# Fitting a minibinder to a SpoU-type methyltransferase

The surface this binder covers is a patchwork of short helical stretches, loops and a strand. Two phenylalanines and several smaller nonpolar residues give it a greasy character, while an arginine, an aspartate and a glutamate add charge. It belongs to a tRNA/rRNA methyltransferase SpoU type domain-containing protein from Actinomycetota.

Target sequence: MADKISDPGNLGTILRSAEAAGASAVMLTSGTVDAFSPKVVRASAGAIFNIPVFESVTLEEVASLGFKTWGSSSHQLDKSVDFNAADLSGRVAIVLGNEAHGLSMNTKLDGWLTIQHAGRSESLNVAMAATLLCFEVKRQHNK

The binder has 64 residues and meets this surface with its second and third helices.

Starting sequence: MSRREEMRAYLSELLSRLAEYLENGDVDDAYEYAIEYISNIDESDRELRVFLIRSVLIYLRRNQ

In silico complex, binder last:
């Protein structure tokens, strides 16, 4: 799920990563950049023709469909789990926040994932985080 | 021509060319053609763009 992703390049790359990892769909909140804009269509490199995209979806609606919702965090939270130690088997939705602000503090999720990094970067680009998390889900589902 | 008939004419043209690429095994060329075709329609016509994108998705799933 993409929540308030604002950059067409980031959304295009998220679509590519989700499609390549075998995700069932990409769901977008109403604050997210238009996935069907020419810029996003081109940036998706054909992925938009192979993965269903649903617009104006809320986190509450995703949870009501039976998905366990996992937010990505660049910081270690008290209740966050390293992404490769979390149980991502079953029906899961990866929730990616705004490039600058992340997810709102009021966001109600079933869990929080941390991607640890050793570099000088303060946080990973949201599309790179999406790639890592989508392929970790794929890895766990293939087991 | 009605709006629906106009959109179906665009779709018919697009799918004819995609079928040719896919028959020849040129999957990457099919995607590039679809991107360019859709990028060359009126940028303000979001309804047509969404219709074509979703129709191509349905078409590709039926041919897997």
């Amino acid at each position: 799920m993409a929540d308030k992703i604002s950059d067409p390049g980031n959304l295009g790359t998220i679509l590519r990563s989700a499609e390549a990892a075998g995700a069932s769909a990409v769901m977008l909140t109403s604050g997210t950049v238009d996935a069907f804009s020419p810029k996003v269509v081109r940036a998706s490199a054909g992925a938009i023709f192979n993965i269903p995209v649903f617009e104006s979806v809320t986190l509450e609606e995703v949870a009501s469909l039976g998905f366990k919702t996992w937010g990505s965090s660049s910081h270690q939270l008290d209740k966050s789990v390293d992404f490769n130690a979390a149980d991502l088997s079953g029906r899961v939705a990866i929730v990616l926040g705004n490039e600058a602000h992340g997810l709102s503090m009021n966001t109600k999720l079933d869990g929080w994932l941390t991607i640890q990094h050793a570099g000088r970067s303060e946080s990973l680009n949201v599309a790179m985080a999406a790639t890592l998390l989508c392929f970790e889900v794929k890895r766990q589902h293939n087991k | 021509m009605s709006r629906r008939e106009e959109m179906r004419a665009y779709l018919s043209e697009l799918l004819s060319r995609l079928a040719e690429y896919l028959e020849n095994g040129d999957v990457d060329d099919a995607y590039e053609y679809a991107i360019e075709y859709i990028s060359n329609i009126d940028e303000s016509d979001r309804e047509l763009r969404v219709f074509l994108i979703r129709s191509v998705l349905i078409y590709l799933r039926r041919n897997q």

All structures and binding effects here are computed, not measured. Each candidate is made from the current lead, the best design up to that point, and compared with it.

## 1. What does R49Y do on helix 3?

R49Y comes out far behind the starting design in the prediction. The binder's R49 hydrogen-bonds to the backbone of target F36 and rests against target P38. With tyrosine there, the binder has no reliable modelled placement. A stiff aromatic ring may be unable to reproduce the reach and hydrogen-bonding geometry of arginine.

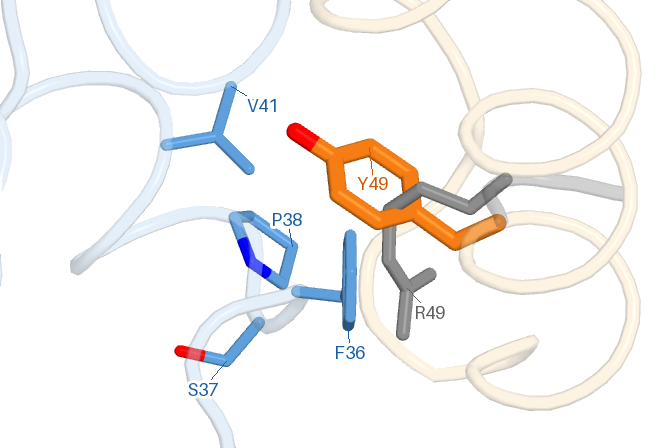
R49Y beside target F36, S37, P38 and V41, with the old side chain in gray, the new one in orange and target residues in blue. The close-ups each come from a single predicted structure, whose polar contacts are dashed; a bond that most other predictions lack is treated as absent in the text.

## 2. Does the shorter acid of E36D matter?

E36D leaves the prediction essentially unchanged. On binder helix 2, glutamate and aspartate both form a salt bridge with target R42, so the pairing seems to tolerate the loss of one methylene group. The starting design remains the current lead.

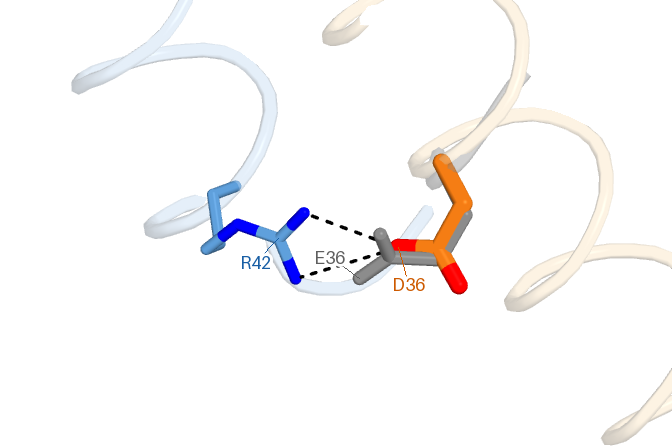
E36D shown with target R42.

## 3. What follows from trimming a side chain with I53V?

I53V is predicted to stabilize the complex, and this candidate becomes the current lead. Like isoleucine, the valine on helix 3 nestles against target F36, I48 and F49.

The new contacts appear elsewhere: binder Y31 meets target F49, and binder R54 hydrogen-bonds to the backbone of the target's own V53. Removing a little bulk may let both helices settle more comfortably while keeping the hydrophobic patch covered.

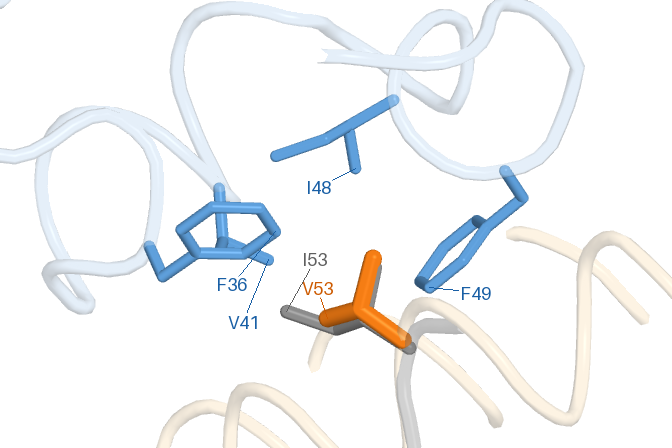
I53V among target F36, V41, I48 and F49.

## 4. How do R54M and V56L fare together?

The pair is predicted to destabilize the complex severely. In the current lead, these helix 3 residues do different jobs: R54 bonds to the backbone of target V53, and V56 lies against target F49.

The candidate cannot be positioned with confidence. Methionine's side chain cannot donate that hydrogen bond, and leucine might crowd the phenylalanine, but either mutation or both could be responsible.

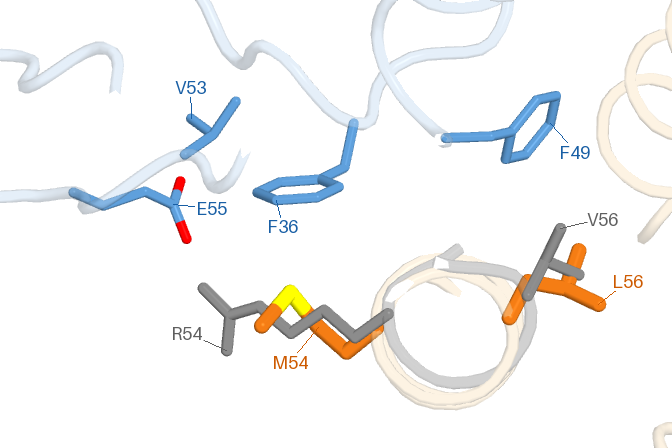
R54M and V56L overlaid on the earlier design's pose, with target F36, F49, V53 and E55.

## 5. What happens when S39F adds an aromatic ring?

S39F falls behind the current lead in the prediction. The serine on binder helix 2 sits against target R42, whereas phenylalanine contacts target P38 and V41. Binder R54 gains a salt bridge with target E55, but binder I35 loses touch with target A45. The large ring may shift the helix in a way that its new contacts do not repay.

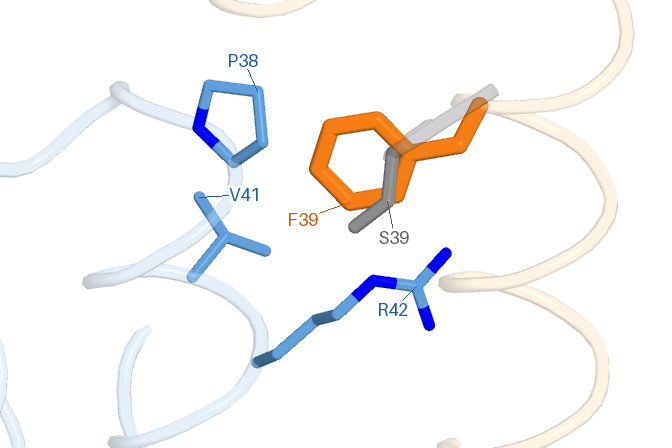
S39F near target P38, V41 and R42.

## 6. And what about S39A at the same position?

S39A comes out ahead in the prediction and joins I53V in the current lead. Alanine keeps the contact with target R42 and adds one with target P38, while the neighbouring binder residue N40 gains a hydrogen bond to that same arginine.

A methyl group plausibly suits the proline ring and the arginine's hydrocarbon stem better than a hydroxyl does. Alanine also favors helices, which may steady this part of the binder.

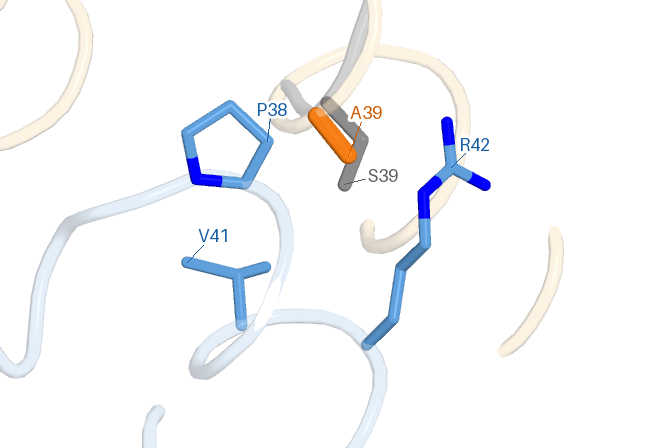
S39A alongside target P38, V41 and R42.

## 7. What is the effect of removing a charge with R46M?

The prediction puts R46M far behind. The binder's R46, on helix 3, leans on target D34 and forms salt bridges with both D34 and E55 of the target. Methionine yields no dependable arrangement of the complex. It is long and flexible but neutral, which suggests that these two acids need a positive partner.

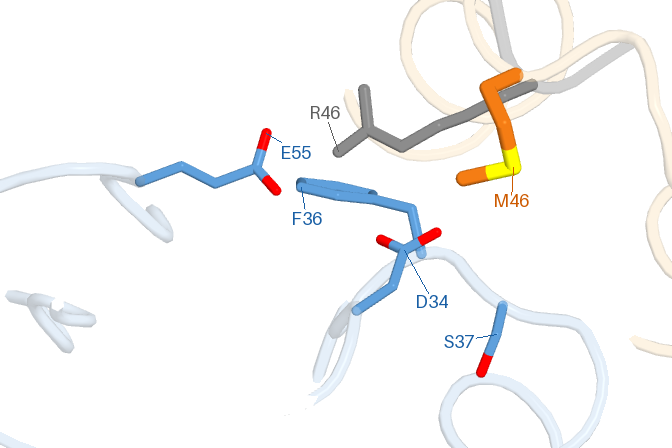
R46M superimposed on the earlier design's pose, near target D34, F36, S37 and E55.

## 8. Does the extra bulk of A34L make a difference?

A34L finishes about level with the current lead in the prediction and is not kept. Either side chain reaches target F49 from helix 2. Nearby, binder I38 picks up target V41 while binder I35 lets go of target F49, so the leucine seems to redistribute the packing without a net benefit.

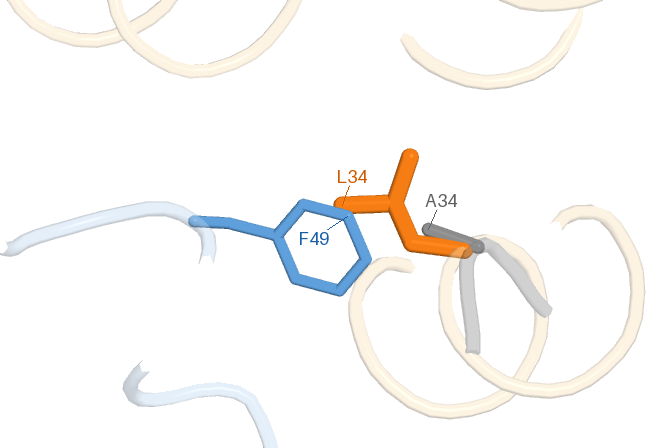
A34L next to target F49.

## 9. How does lysine compare with arginine in R46K?

R46K makes no appreciable difference to predicted stability, and the current lead keeps its arginine. Lysine preserves the packing against target D34 and the salt bridges to target D34 and E55. Binder R49 also gains a salt bridge with target D34. Set beside the methionine result, this points to positive charge as the important property at binder position 46.

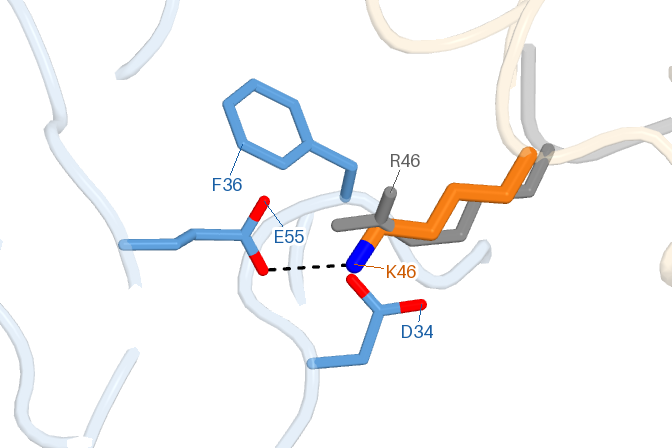
R46K with target D34, F36 and E55.

## 10. What comes of combining R49K and V53A?

Together, R49K and V53A land far behind in the prediction. In the current lead, binder R49 engages the backbone of target F36, and binder V53 touches target F36, I48 and F49.

The candidate's placement is too uncertain to describe new contacts. Lysine may miss the backbone bond, and alanine may leave the hydrophobic patch underfilled, but the two effects cannot be separated here.

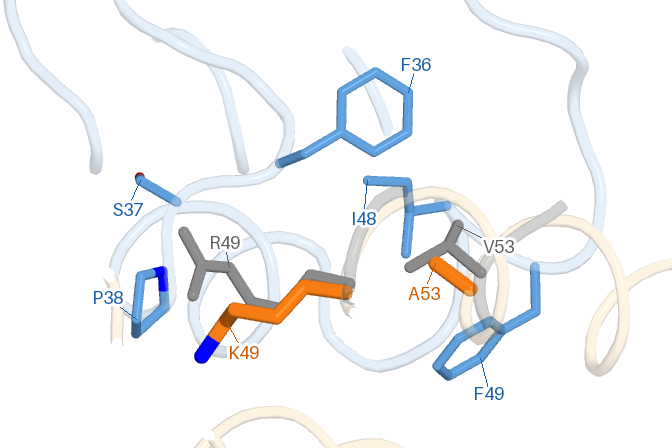
R49K and V53A laid onto the earlier design's pose, with target F36, S37, P38, I48 and F49.

## 11. What changes when L57Q introduces a polar group?

L57Q roughly ties with the current lead in the prediction and is not carried forward. The leucine on helix 3 lies across target F49, N50, I51 and P52. Glutamine still touches target F49 and forms hydrogen bonds to the backbone of target I48 and I51.

Meanwhile, binder R54 loses its backbone bond to target V53, and binder R61 leaves target P52. The new polar bonds appear to offset what is lost.

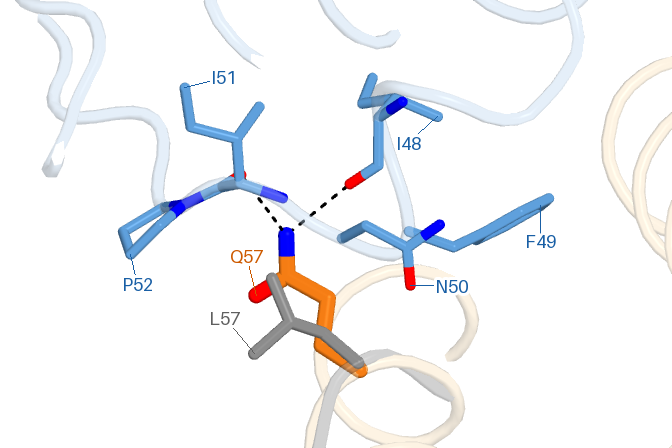
L57Q beside target I48, F49, N50, I51 and P52.

## 12. Where does R49M leave the complex?

R49M is predicted to be strongly destabilizing, and no trustworthy binding geometry emerges. Methionine could in principle rest on target P38 as arginine does, but it cannot supply the hydrogen bond to the backbone of target F36. Taken with the tyrosine result, this suggests that binder position 49 depends on arginine's long reach and charged, hydrogen-donating tip.

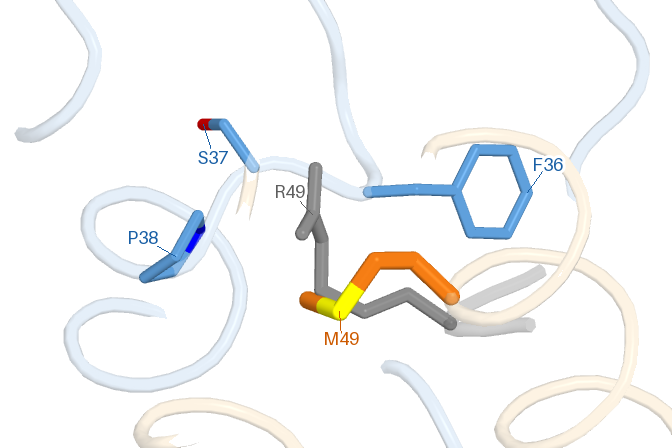
R49M near target F36, S37 and P38.

## 13. How does helix 2 respond to I35V?

Predicted stability is about the same with I35V, so isoleucine stays. In the current lead it touches target V41, R42, A45, G46 and F49, and valine keeps all but A45 and G46. Binder R54 also loses its bond to the backbone of target V53, and binder L57 parts from target N50. The contacts do not explain why these losses cost so little.

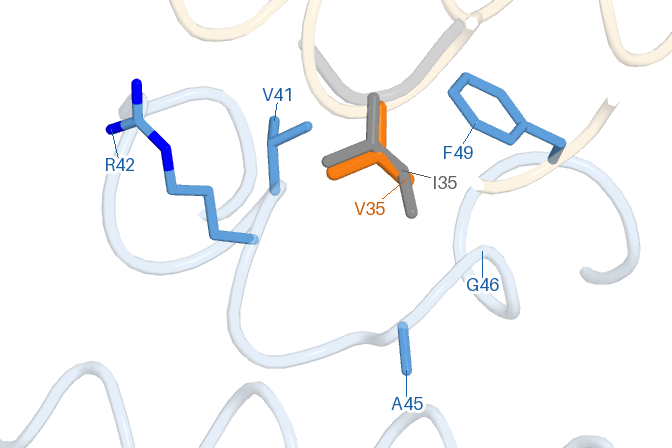
I35V among target V41, R42, A45, G46 and F49.

## 14. What does a phenylalanine bring in V50F?

A large destabilization is predicted for V50F. The binder's V50, on helix 3, sits against target F36, and its replacement leaves the complex without a reliable model. Two aromatic rings can pack well when they have room, but a space suited to valine may simply be too tight for phenylalanine.

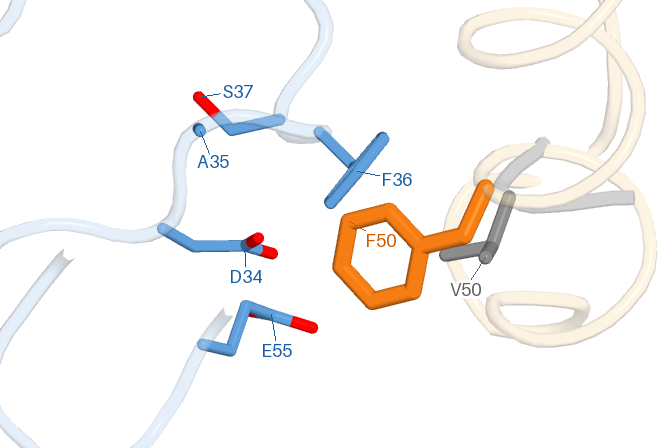
V50F overlaid on the earlier design's pose, with target D34, A35, F36, S37 and E55.

## 15. What if A39G removes the side chain altogether?

A39G drops far behind in the prediction. Alanine contacts target P38 and R42, whereas glycine only grazes the arginine. Binder N40 loses its hydrogen bond to target R42, and binder Y31 loses contact with target G46.

Glycine probably leaves a gap and may loosen the helix too. Among glycine, serine, alanine and phenylalanine, the predictions prefer the small nonpolar side chain.

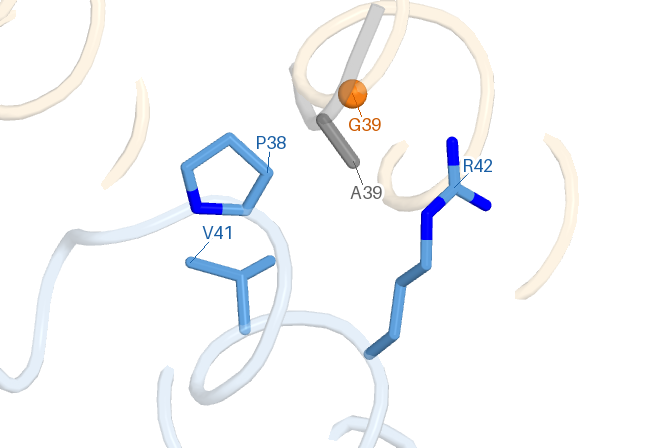
A39G shown with target P38, V41 and R42.

## 16. How does L60W play out on helix 3?

L60W is predicted to destabilize the complex. The binder's leucine only brushes target F49 and N50, and the much larger tryptophan does no more. The added bulk buys no extra packing, though the contacts leave the cause of the decline unclear.

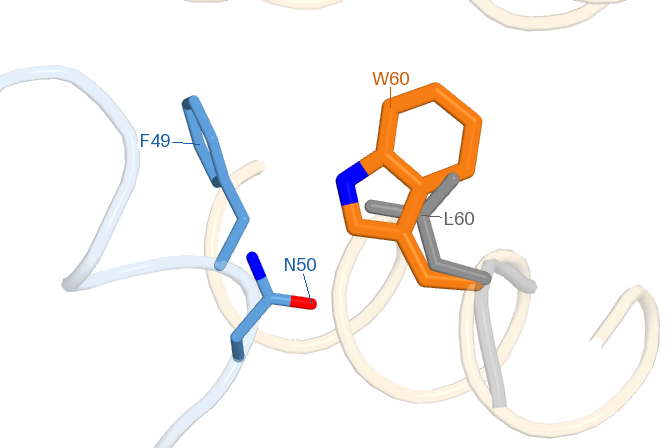
L60W near target F49 and N50.

## 17. What happens when A34L is paired with I38V?

This combination comes out ahead in the prediction, and both mutations enter the current lead. On helix 2, L34 keeps alanine's contact with target F49, while V38 retains that phenylalanine and adds target V41. Binder R54 gains a salt bridge with target E55, and binder Y31 and I35 both give up target F49.

A34L alone makes no clear difference, so I38V appears to matter, either by itself or in partnership. The positions are about one helical turn apart, and shrinking one may make room for enlarging the other.

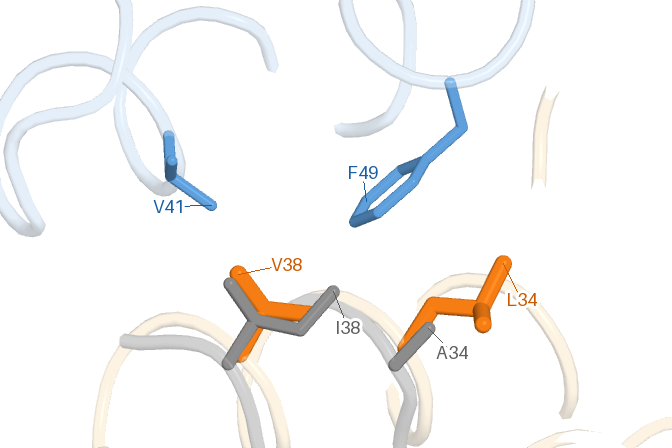
A34L and I38V with target V41 and F49.

## 18. Does I35V behave differently beside its new neighbours?

I35V again comes out about even in the prediction and is not adopted. Isoleucine now touches target R42, A45 and G46, while valine touches target V41 and R42. In both settings, binder position 35 seems to accept either branched hydrophobic residue.

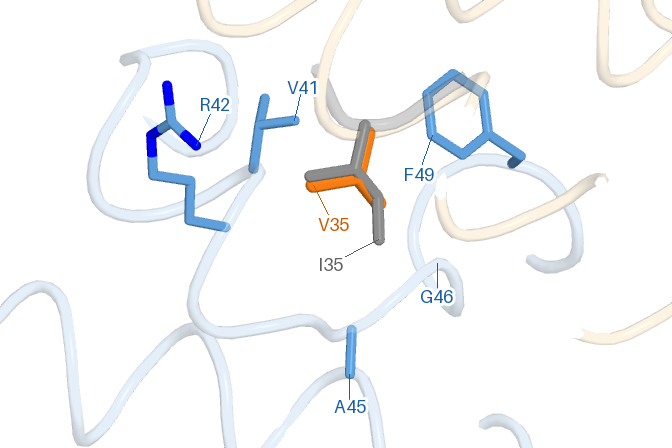
I35V beside target V41, R42, A45, G46 and F49.

## What does this target want from a binder?

The best design overall is candidate 17, which carries A34L, I38V, S39A and I53V. It comes out far ahead of the starting design in the prediction, with a confidently modelled interface.

Final sequence: MSRREEMRAYLSELLSRLAEYLENGDVDDAYEYLIEYVANIDESDRELRVFLVRSVLIYLRRNQ

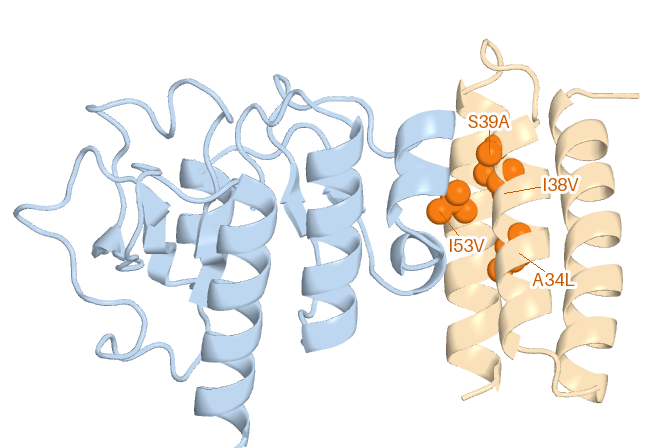
The whole final complex, with the target in pale blue, the binder in pale orange and side chains that differ from the start as orange spheres.

The predictions favor closely fitted aliphatic side chains over the target's phenylalanines. Binder L34, V38, V53, V56 and L57 gather around target F49, while binder V50 and V53 cover target F36. Valine is preferred to isoleucine at binder position 53, and alanine is the best residue tried at position 39, facing target P38 and R42. There is some freedom at binder position 35, which accepts valine, and at 57, where glutamine can bond to the target backbone.

Among the polar contacts, the predictions favor arginine at binder position 49, bonded to the backbone of target F36, and arginine or lysine at binder position 46, facing target D34 and E55. The final model also pairs binder R54 with target E55, binder N40 with target R42 and binder Y31 with target N50, although none of these binder residues is tested alone.

The changes to avoid, according to the predictions, are neutralizing binder position 46, replacing the arginine at 49, putting glycine at 39, and adding large aromatic rings at 39, 50 or 60.